# Editing an antibody Fv against a Burkholderiales lipocalin-like protein

A phenylalanine in a loop stood out among the mostly small or polar residues of this site, a patch of strands and loops on a lipocalin-like domain-containing protein from Burkholderiales. Every structure and binding effect described here was computed, not measured.

Target sequence: MDSARLFGRWQAQFDAGAGGTPTQAALQLERNQQFGGSLSGTITRDAAKAQVAGDVDNGVFTLEESSDGNAITATWTGQIVEGSCGREIRGVWKSVPGHTEHDFVLRKQANWQ

Starting Fv: VH: QVQLVQSGAEVKKPGSSVKVSCKASGGSIKRDSTSWVRQAPGQGLEWMGWILLLFGTANYAQKFQGRVIITADESSNTAYMELNSLKSEDTAVYYCAKMAVIEGKKRPDYPGYVIDIWGQGTMVTVSS VL: DIVLTQTPLSLPVSLGDQASISCRSSQSLDDEDVDTDLHWYLQKPGQSPKLLIYKVSERASGVPDRFSGSGSGTDFTLKISRVEAEDLGVYFCSQQLKGYPLTFGAGTKLELK

Modelled complex:
């Protein structure tokens, strides 16, 4: 799967989790400037923003979060849902450190061509 | 477990440059935060910089700004540190090292950092 | 930059002795929200440094309980209750205070007298 199909806006939904983790987040993905086959972007929870970067390989989605860009503070591992035409991703979000886990669903939002 | 294997020793002339490789196994050079640290013969440790390649972020010590360039080869899981305009005082063992994020005890959302895994080091000798 | 001053620079011991190494910072490393990132490393002859103590007093995995760290503010101490042959080498403290470059002490050589 070409990572370019994942560029754009996404809405994340998380399962019910520990306090301090919102149930929704907005994700904006674009081409990674350092690794052109990879993803980069931002995640927004209410007003708080963090950087993200990641990959898609054979339908496997991986995304890393960093609040300061110097160290990874959360990871996402998921699968592109078969039959969704690359518009739905499901998986597990994990904090680093702390090892808290939440299931997520990512749904791609309206296309901005 | 993550291991970092570095390239072999080099002898260089003043004014030239050196490129030290750092291959990760069991980890990801692209996704791990790494530091570069050097040690002159019989002397202490000197931090050169901290980089997270996937995000394109780097914090170089001011002393090395403009002289150091870090690149990577994703397919071989290898980073390269290039030091330019070498002088005799650049003679040192050069280490690549993995940074770890440590959960904060006071505040879990305010993590700490530590270097936990070091490569074996690469001796670079600069002599005329 | 934050300067770490280690004393002594050379510490001759007999096996079984107690050893104490001091690390003094040029400014306080304390913060109300962030743990103190004052760490200790051991570099045995011909080897890379290895993490020994992190965050002032926490032993790294596999480090024996004869090693202990303590301190706050500007003054930190590493103690070895009974020196063994495998403990010989150079001990470095390091700090990573938020907003400052990472620095190391000059090292303390623990050696047989």
């Amino acid at each position: 799967m070409d990572s370019a199909r994942l560029f754009g806006r996404w809405q994340a939904q998380f399962d019910a989790g520990a306090g301090g983790t919102p149930t929704q987040a907005a994700l904006q993905l674009e081409r990674n400037q350092q690794f052109g086959g990879s993803l980069s972007g931002t995640i927004t929870r209410d007003a708080a923003k963090a950087q993200v970067a990641g990959d898609v390989d054979n339908g496997v989605f991986t995304l890393e979060e960093s609040s300061d860009g110097n160290a990874i503070t959360a990871t996402w591992t998921g699968q592109i849902v078969e039959g969704s035409c690359g518009r739905e991703i499901r998986g597990v979000w994990k904090s680093v450190p702390g090892h808290t886990e939440h299931d997520f669903v990512l749904r791609k939002q309206a296309n901005w061509q | 477990q993550v291991q970092l294997v570095q390239s072999g020793a080099e002898v260089k002339k003043p004014g030239s440059s050196v490129k030290v490789s750092c291959k990760a196994s069991g980890g990801s050079i692209k996704r791990d935060s790494t530091s570069w640290v050097r040690q002159a013969p019989g002397q202490g440790l000197e931090w050169m910089g901290w980089i997270l390649l996937l995000f394109g972020t780097a914090n170089y010590a001011q002393k090395f700004q403009g002289r150091v360039i870090i690149t990577a080869d994703e397919s071989s899981n290898t980073a390269y540190m290039e030091l330019n305009s070498l002088k005799s005082e650049d003679t040192a063992v050069y280490y690549c090292a993995k940074m770890a994020v440590i959960e904060g005890k006071k505040r879990p959302d305010y993590p700490g950092y530590v270097i936990d895994i070091w490569g074996q080091g690469t001796m670079v000798t600069v002599s005329s | 930059d934050i300067v770490l001053t280690q004393t002594p620079l050379s510490l001759p011991v007999s096996l079984g002795d107690q050893a104490s190494i001091s690390c003094r910072s040029s400014q306080s490393l304390d913060d109300e929200d962030v743990d103190t990132d004052l760490h200790w490393y051991l570099q045995k002859p011909g080897q890379s440094p290895k993490l020994l103590i992190y965050k002032v007093s926490e032993r790294a995995s596999g480090v024996p309980d004869r090693f202990s760290g303590s301190g706050s503010g500007t003054d930190f101490t590493l103690k070895i209750s009974r020196v063994e042959a495998e403990d010989l080498g150079v001990y470095f403290c390091s700090q990573q205070l938020k907003g400052y470059p990472l620095t190391f002490g000059a090292g303390t050589k623990l050696e047989l007298k």

Binder residues carry H: or L: for the heavy or light chain, and target residues have no prefix. Numbering is sequential along each chain and follows no antibody scheme.

## Step 1: H:Phe55→Glu

Here H:Phe55→Glu sharply lowered predicted binding. In CDR-H2, the ring had rested against the target's strands at Gln51, Val52, Ala53, Glu64 and Ser66. The variant could not be placed reliably on the target. Glutamate probably sacrificed broad packing while bringing a negative charge close to Glu64.

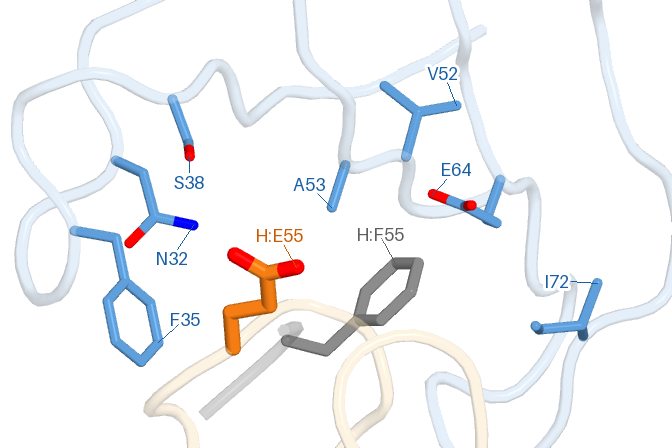
H:Phe55→Glu near Val52, Ala53 and Glu64, with the old side chain gray, the new one orange and target residues blue. Dashes in these pictures mark polar contacts in a single prediction; the description keeps to bonds found in a majority of the models.

## Step 2: H:Arg31→Ile, H:Leu53→Gln and H:Tyr113→His

As a result of H:Arg31→Ile, H:Leu53→Gln and H:Tyr113→His, much predicted affinity was lost. The CDR-H1 arginine had formed salt bridges with Asp55 and Glu64 and a hydrogen bond to Thr62. The leucine had touched Phe35, and the CDR-H3 tyrosine Ala71. No dependable complex emerged. Removing the positive charge was a plausible cause, but the edits were not separated.

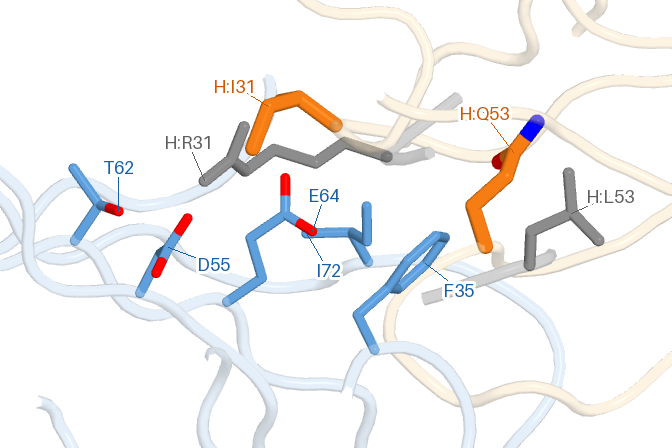
H:Arg31→Ile and H:Leu53→Gln, with Phe35, Asp55, Thr62 and Glu64.

## Step 3: H:Arg31→Glu

With H:Arg31→Glu in place, the target was predicted to be engaged far worse than by the starting design, still the best so far. The binding geometry became uncertain. An acid now replaced the partner of Asp55 and Glu64, which likely turned attraction into repulsion.

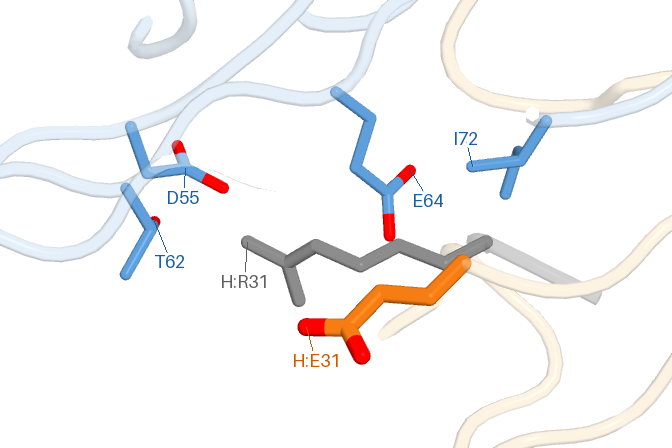
H:Arg31→Glu beside Asp55, Thr62 and Glu64.

## Step 4: H:Leu52→Ile, H:Leu53→Ile and H:Leu54→Glu

In this binder, H:Leu52→Ile, H:Leu53→Ile and H:Leu54→Glu greatly reduced modelled binding. Within CDR-H2, H:Leu52 had covered Asn70 and Ala71, H:Leu53 had met Phe35, and H:Leu54 had lain against Ala53 and Glu64. The variant had no trustworthy placement. A carboxylate near Glu64 looked unfavorable, though the β-branched isoleucines may also have distorted the loop.

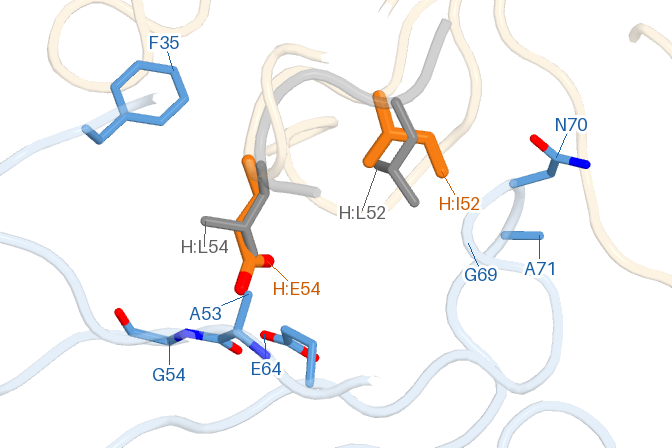
H:Leu54→Glu and H:Leu52→Ile laid onto the earlier design's pose, near Ala53, Glu64, Asn70 and Ala71.

## Step 5: H:Leu54→Tyr

Following H:Leu54→Tyr, predicted binding was enhanced, giving a new best design so far. Tyrosine kept the backbone hydrogen bond to Asn32 and the packing against Ala53 and Glu64, while also reaching Gly54 and hydrogen bonding to Asp55. A neutral donor on a longer side chain plausibly suited this acidic patch. Nearby, H:Phe55 gained contact with Ile72, although H:Arg31 lost its bond to Thr62.

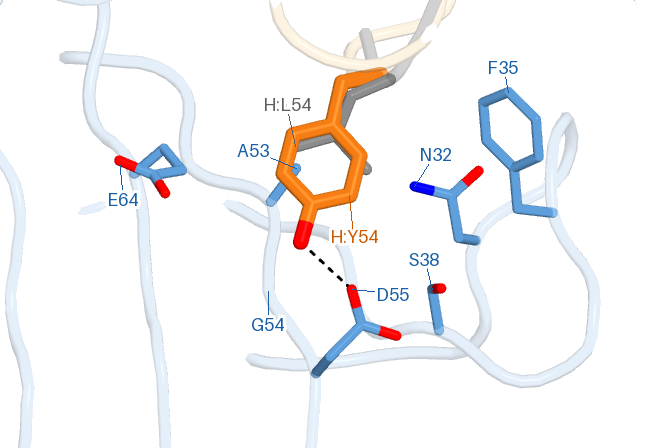
H:Leu54→Tyr among Asn32, Ala53, Gly54, Asp55 and Glu64.

## Step 6: H:Arg31→Lys

Here H:Arg31→Lys kept computed binding about steady, and it was not adopted. Lysine preserved the Glu64 salt bridge and the contact with Ile72 but let go of Asp55. This suggested that a positive charge by Glu64 mattered more than arginine's wider reach.

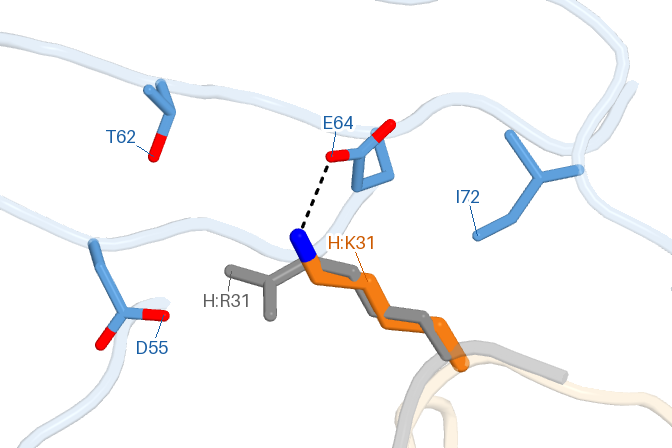
H:Arg31→Lys with Asp55, Glu64 and Ile72.

## Step 7: H:Leu53→Asn

As a result of H:Leu53→Asn, predicted affinity was neither clearly gained nor lost, so leucine stayed. Asparagine only grazed Phe35, where leucine had packed. Meanwhile H:Thr57 traded Gly69 for a hydrogen bond to Gln51, and H:Met99 met Asn70. Either the Phe35 contact was worth little, or these shifts made up for it.

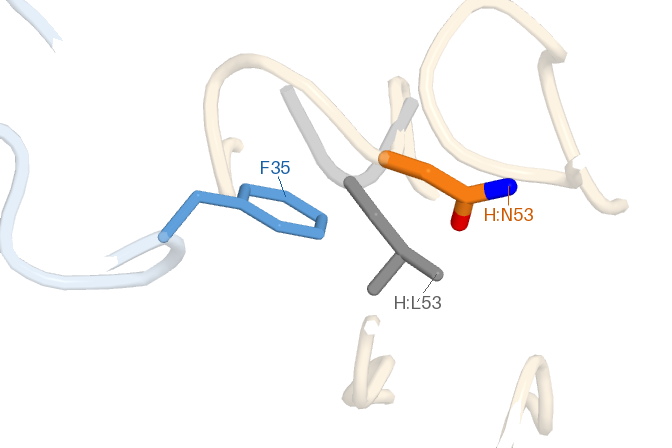
H:Leu53→Asn next to Phe35.

## Step 8: H:Thr57→Asn

With H:Thr57→Asn in place, modelled engagement was better than in the best design so far, and the edit was carried forward. This CDR-H2 threonine had leaned on Gly69 and hydrogen bonded to its backbone. Asparagine gave up the packing, kept the bond and also bonded to Gln51. Its amide, both donor and acceptor, apparently suited the gap between target loop and strand.

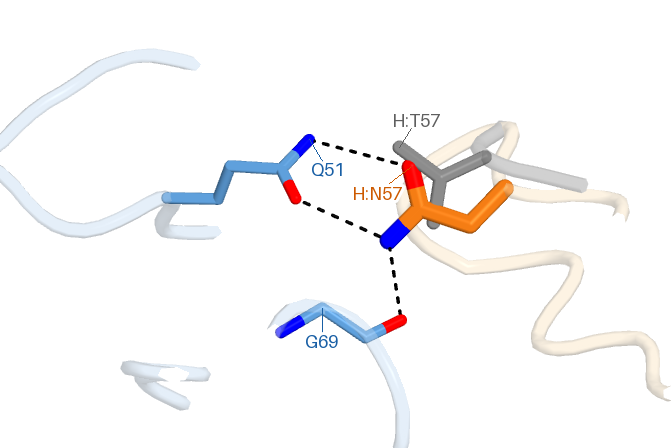
H:Thr57→Asn with Gln51 and Gly69.

## Step 9: H:Tyr54→His and H:Glu103→Asp

In this binder, H:Tyr54→His and H:Glu103→Asp reduced predicted binding, and the pair was dropped. Histidine hydrogen bonded to Glu64 and the Ala53 backbone but lost Asn32, Gly54 and Asp55. H:Lys30 also parted from Ser38 and Asp55. In CDR-H3, the aspartate kept Pro97 and added His99. The losses around Asp55 may have outweighed the gains, though neither edit was tested alone.

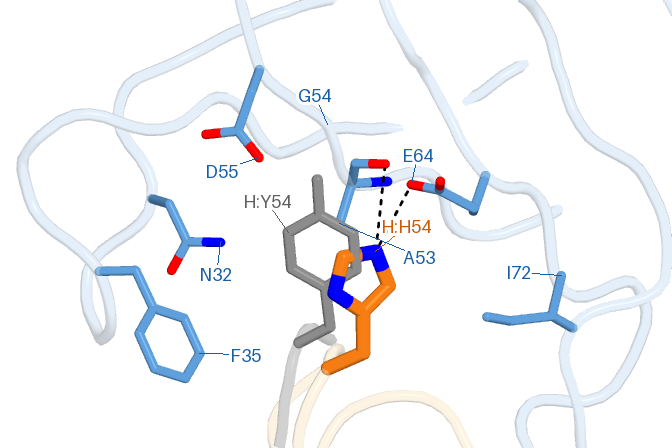
H:Tyr54→His near Ala53, Gly54, Asp55 and Glu64.

## Step 10: H:Arg31→Lys and H:Ser33→Asn

Following H:Arg31→Lys and H:Ser33→Asn, computed binding was enhanced, and both CDR-H1 edits were kept. Lysine again gave up Asp55, holding the Glu64 salt bridge and lying against Glu64 and Ile72. Asparagine bonded to the Asn70 backbone as serine had, while H:Trp50 lost its own bond there. Lysine alone had been neutral in an earlier background, which hinted at asparagine or the combination, but the contacts did not clearly explain the gain.

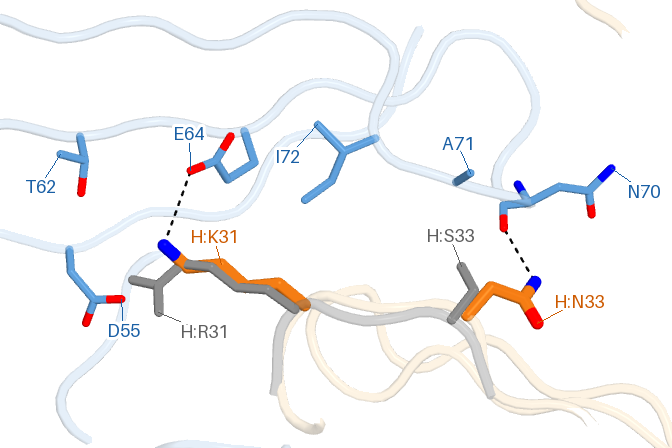
H:Arg31→Lys and H:Ser33→Asn, with Asp55, Glu64, Asn70 and Ile72.

## Step 11: H:Ala58→Ile

Here H:Ala58→Ile raised predicted binding and joined the best design so far. Neither side chain at this CDR-H2 position made lasting contact with the target. However, H:Tyr54 gained hydrogen bonds to Glu64 and the Ala53 backbone, plus packing against Ile72, while H:Lys30 released Ser38 and Asp55. The effect was presumably indirect, perhaps through the bulkier residue adjusting how the loop sat.

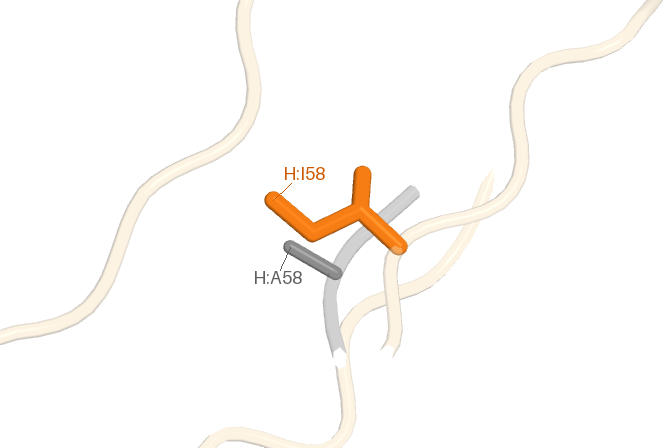
H:Ala58→Ile, with no target residue close enough to be drawn.

## Step 12: H:Asn33→His

As a result of H:Asn33→His, a large amount of predicted affinity was lost, so asparagine remained. Histidine kept the bond to the Asn70 backbone and even added packing there, so its own contacts did not explain the drop. Elsewhere, H:Tyr54 lost what it had gained in step 11, and H:Lys30 returned to Ser38 and Asp55. The ring may have been too bulky, nudging the binder back toward its earlier arrangement.

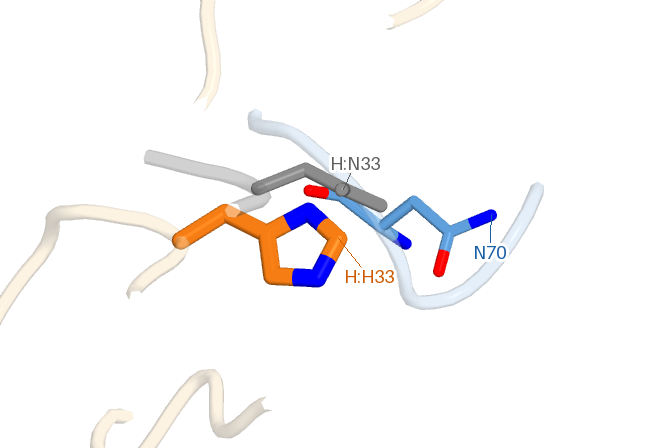
H:Asn33→His beside Asn70.

## Step 13: H:Tyr54→Leu, H:Glu103→Asp and L:Asp37→Gln

With H:Tyr54→Leu, H:Glu103→Asp and L:Asp37→Gln in place, the target was predicted to be engaged better than by the best design so far, and all three were kept. Leucine gave up tyrosine's hydrogen bonds but still covered Ala53, Glu64 and Ile72. The shorter acid stayed on Pro97 and hydrogen bonded to the Gly98 backbone, while H:Val101 reached Val96 and H:Pro111 reached Pro97.

The CDR-L1 position had no stable target contact before or after, though removing a negative charge could help near an acidic site. A closer CDR-H3 fit was also plausible. No single edit could be credited, and the result did not show that leucine itself beat tyrosine.

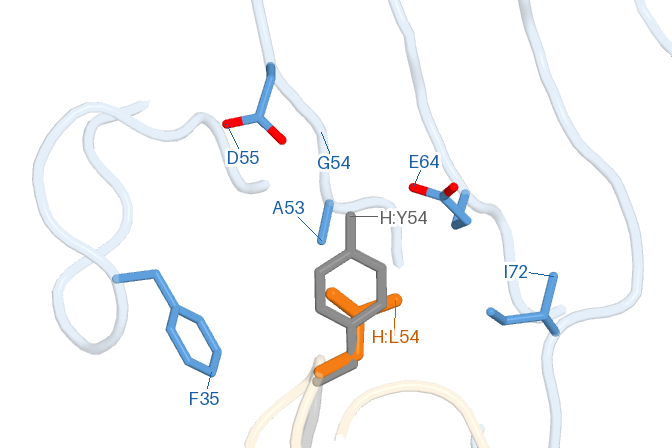
H:Tyr54→Leu with Ala53, Glu64 and Ile72.

## Step 14: H:Phe55→Ile, H:Asn57→His and H:Tyr113→Arg

In this binder, H:Phe55→Ile, H:Asn57→His and H:Tyr113→Arg severely reduced modelled binding and were discarded. They replaced the ring lying on the strands, the amide linking Gln51 with Gly69, and a tyrosine that hydrogen bonded to Asp68 and rested on Asp68, Asn70 and Ala71. No reliable complex was obtained, and any of these changes could have been responsible.

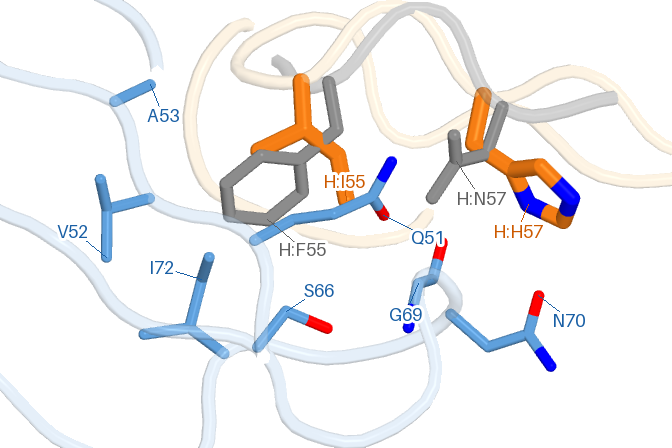
H:Phe55→Ile and H:Asn57→His near Gln51, Val52, Ala53, Ser66 and Gly69.

## Step 15: H:Phe55→Gly

Following H:Phe55→Gly, predicted binding was greatly reduced, and phenylalanine was retained. Its ring had spanned Gln51, Val52, Ala53, Glu65 and Ser66, and without it the binder found no convincing position. Because glycine adds no charge, lost packing was the simplest explanation shared with step 1, although extra loop flexibility may have contributed.

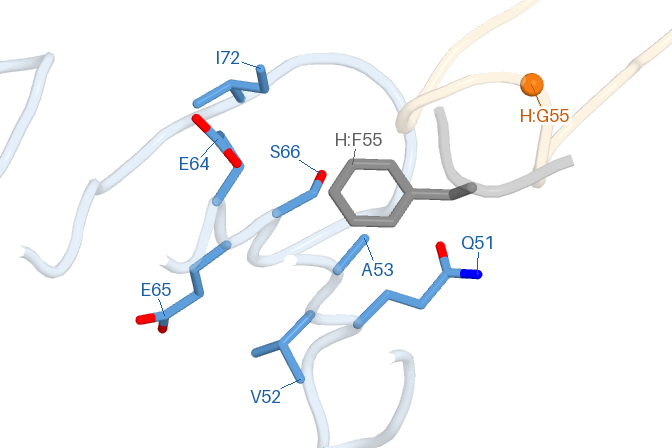
H:Phe55→Gly laid onto the earlier design's pose, with Gln51, Val52, Ala53, Glu65 and Ser66.

## The resulting design

The overall best came from step 13. It had a confidently modelled interface and was predicted to bind far better than the start. It carried H:Arg31→Lys, H:Ser33→Asn, H:Thr57→Asn, H:Ala58→Ile, H:Glu103→Asp and L:Asp37→Gln, with H:Leu54 restored.

Final Fv: VH: QVQLVQSGAEVKKPGSSVKVSCKASGGSIKKDNTSWVRQAPGQGLEWMGWILLLFGNINYAQKFQGRVIITADESSNTAYMELNSLKSEDTAVYYCAKMAVIDGKKRPDYPGYVIDIWGQGTMVTVSS VL: DIVLTQTPLSLPVSLGDQASISCRSSQSLDDEDVDTQLHWYLQKPGQSPKLLIYKVSERASGVPDRFSGSGSGTDFTLKISRVEAEDLGVYFCSQQLKGYPLTFGAGTKLELK

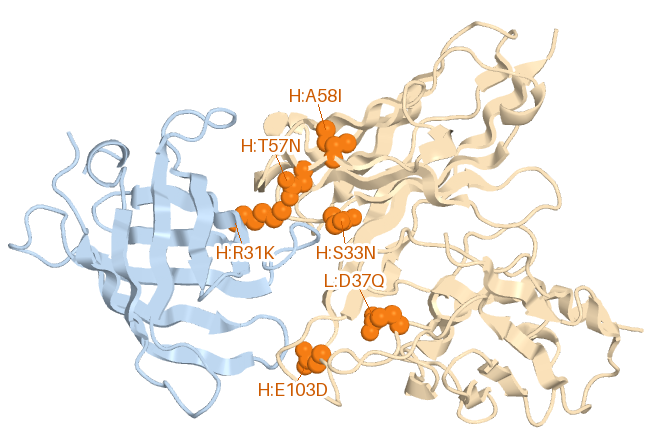
The whole final complex, with the target pale blue, the binder pale orange and side chains that differ from the start as orange spheres.

## What this target wants from a binder

The predictions favored a heavy-chain interface with an aromatic ring, H:Phe55, across the strands and a positive side chain, lysine or arginine, at H:31 facing Glu64. They preferred asparagine at H:57 to link Gln51 and Gly69, and a compact polar residue at H:33 for the Asn70 backbone. Leucine and tyrosine both served at H:54 over Ala53 and Glu64, and isoleucine at H:58 helped without steady contact.

In the best design, H:Asp103 and its neighbors lay along Val96 to Gly98 and H:Tyr113 met Asp68, though their separate contributions were not isolated. H:53, beside the conspicuous Phe35, tolerated asparagine.

The predictions argued against stripping the ring from H:55, placing an acid at H:31 or H:55 (and possibly H:54), and putting histidine at H:33.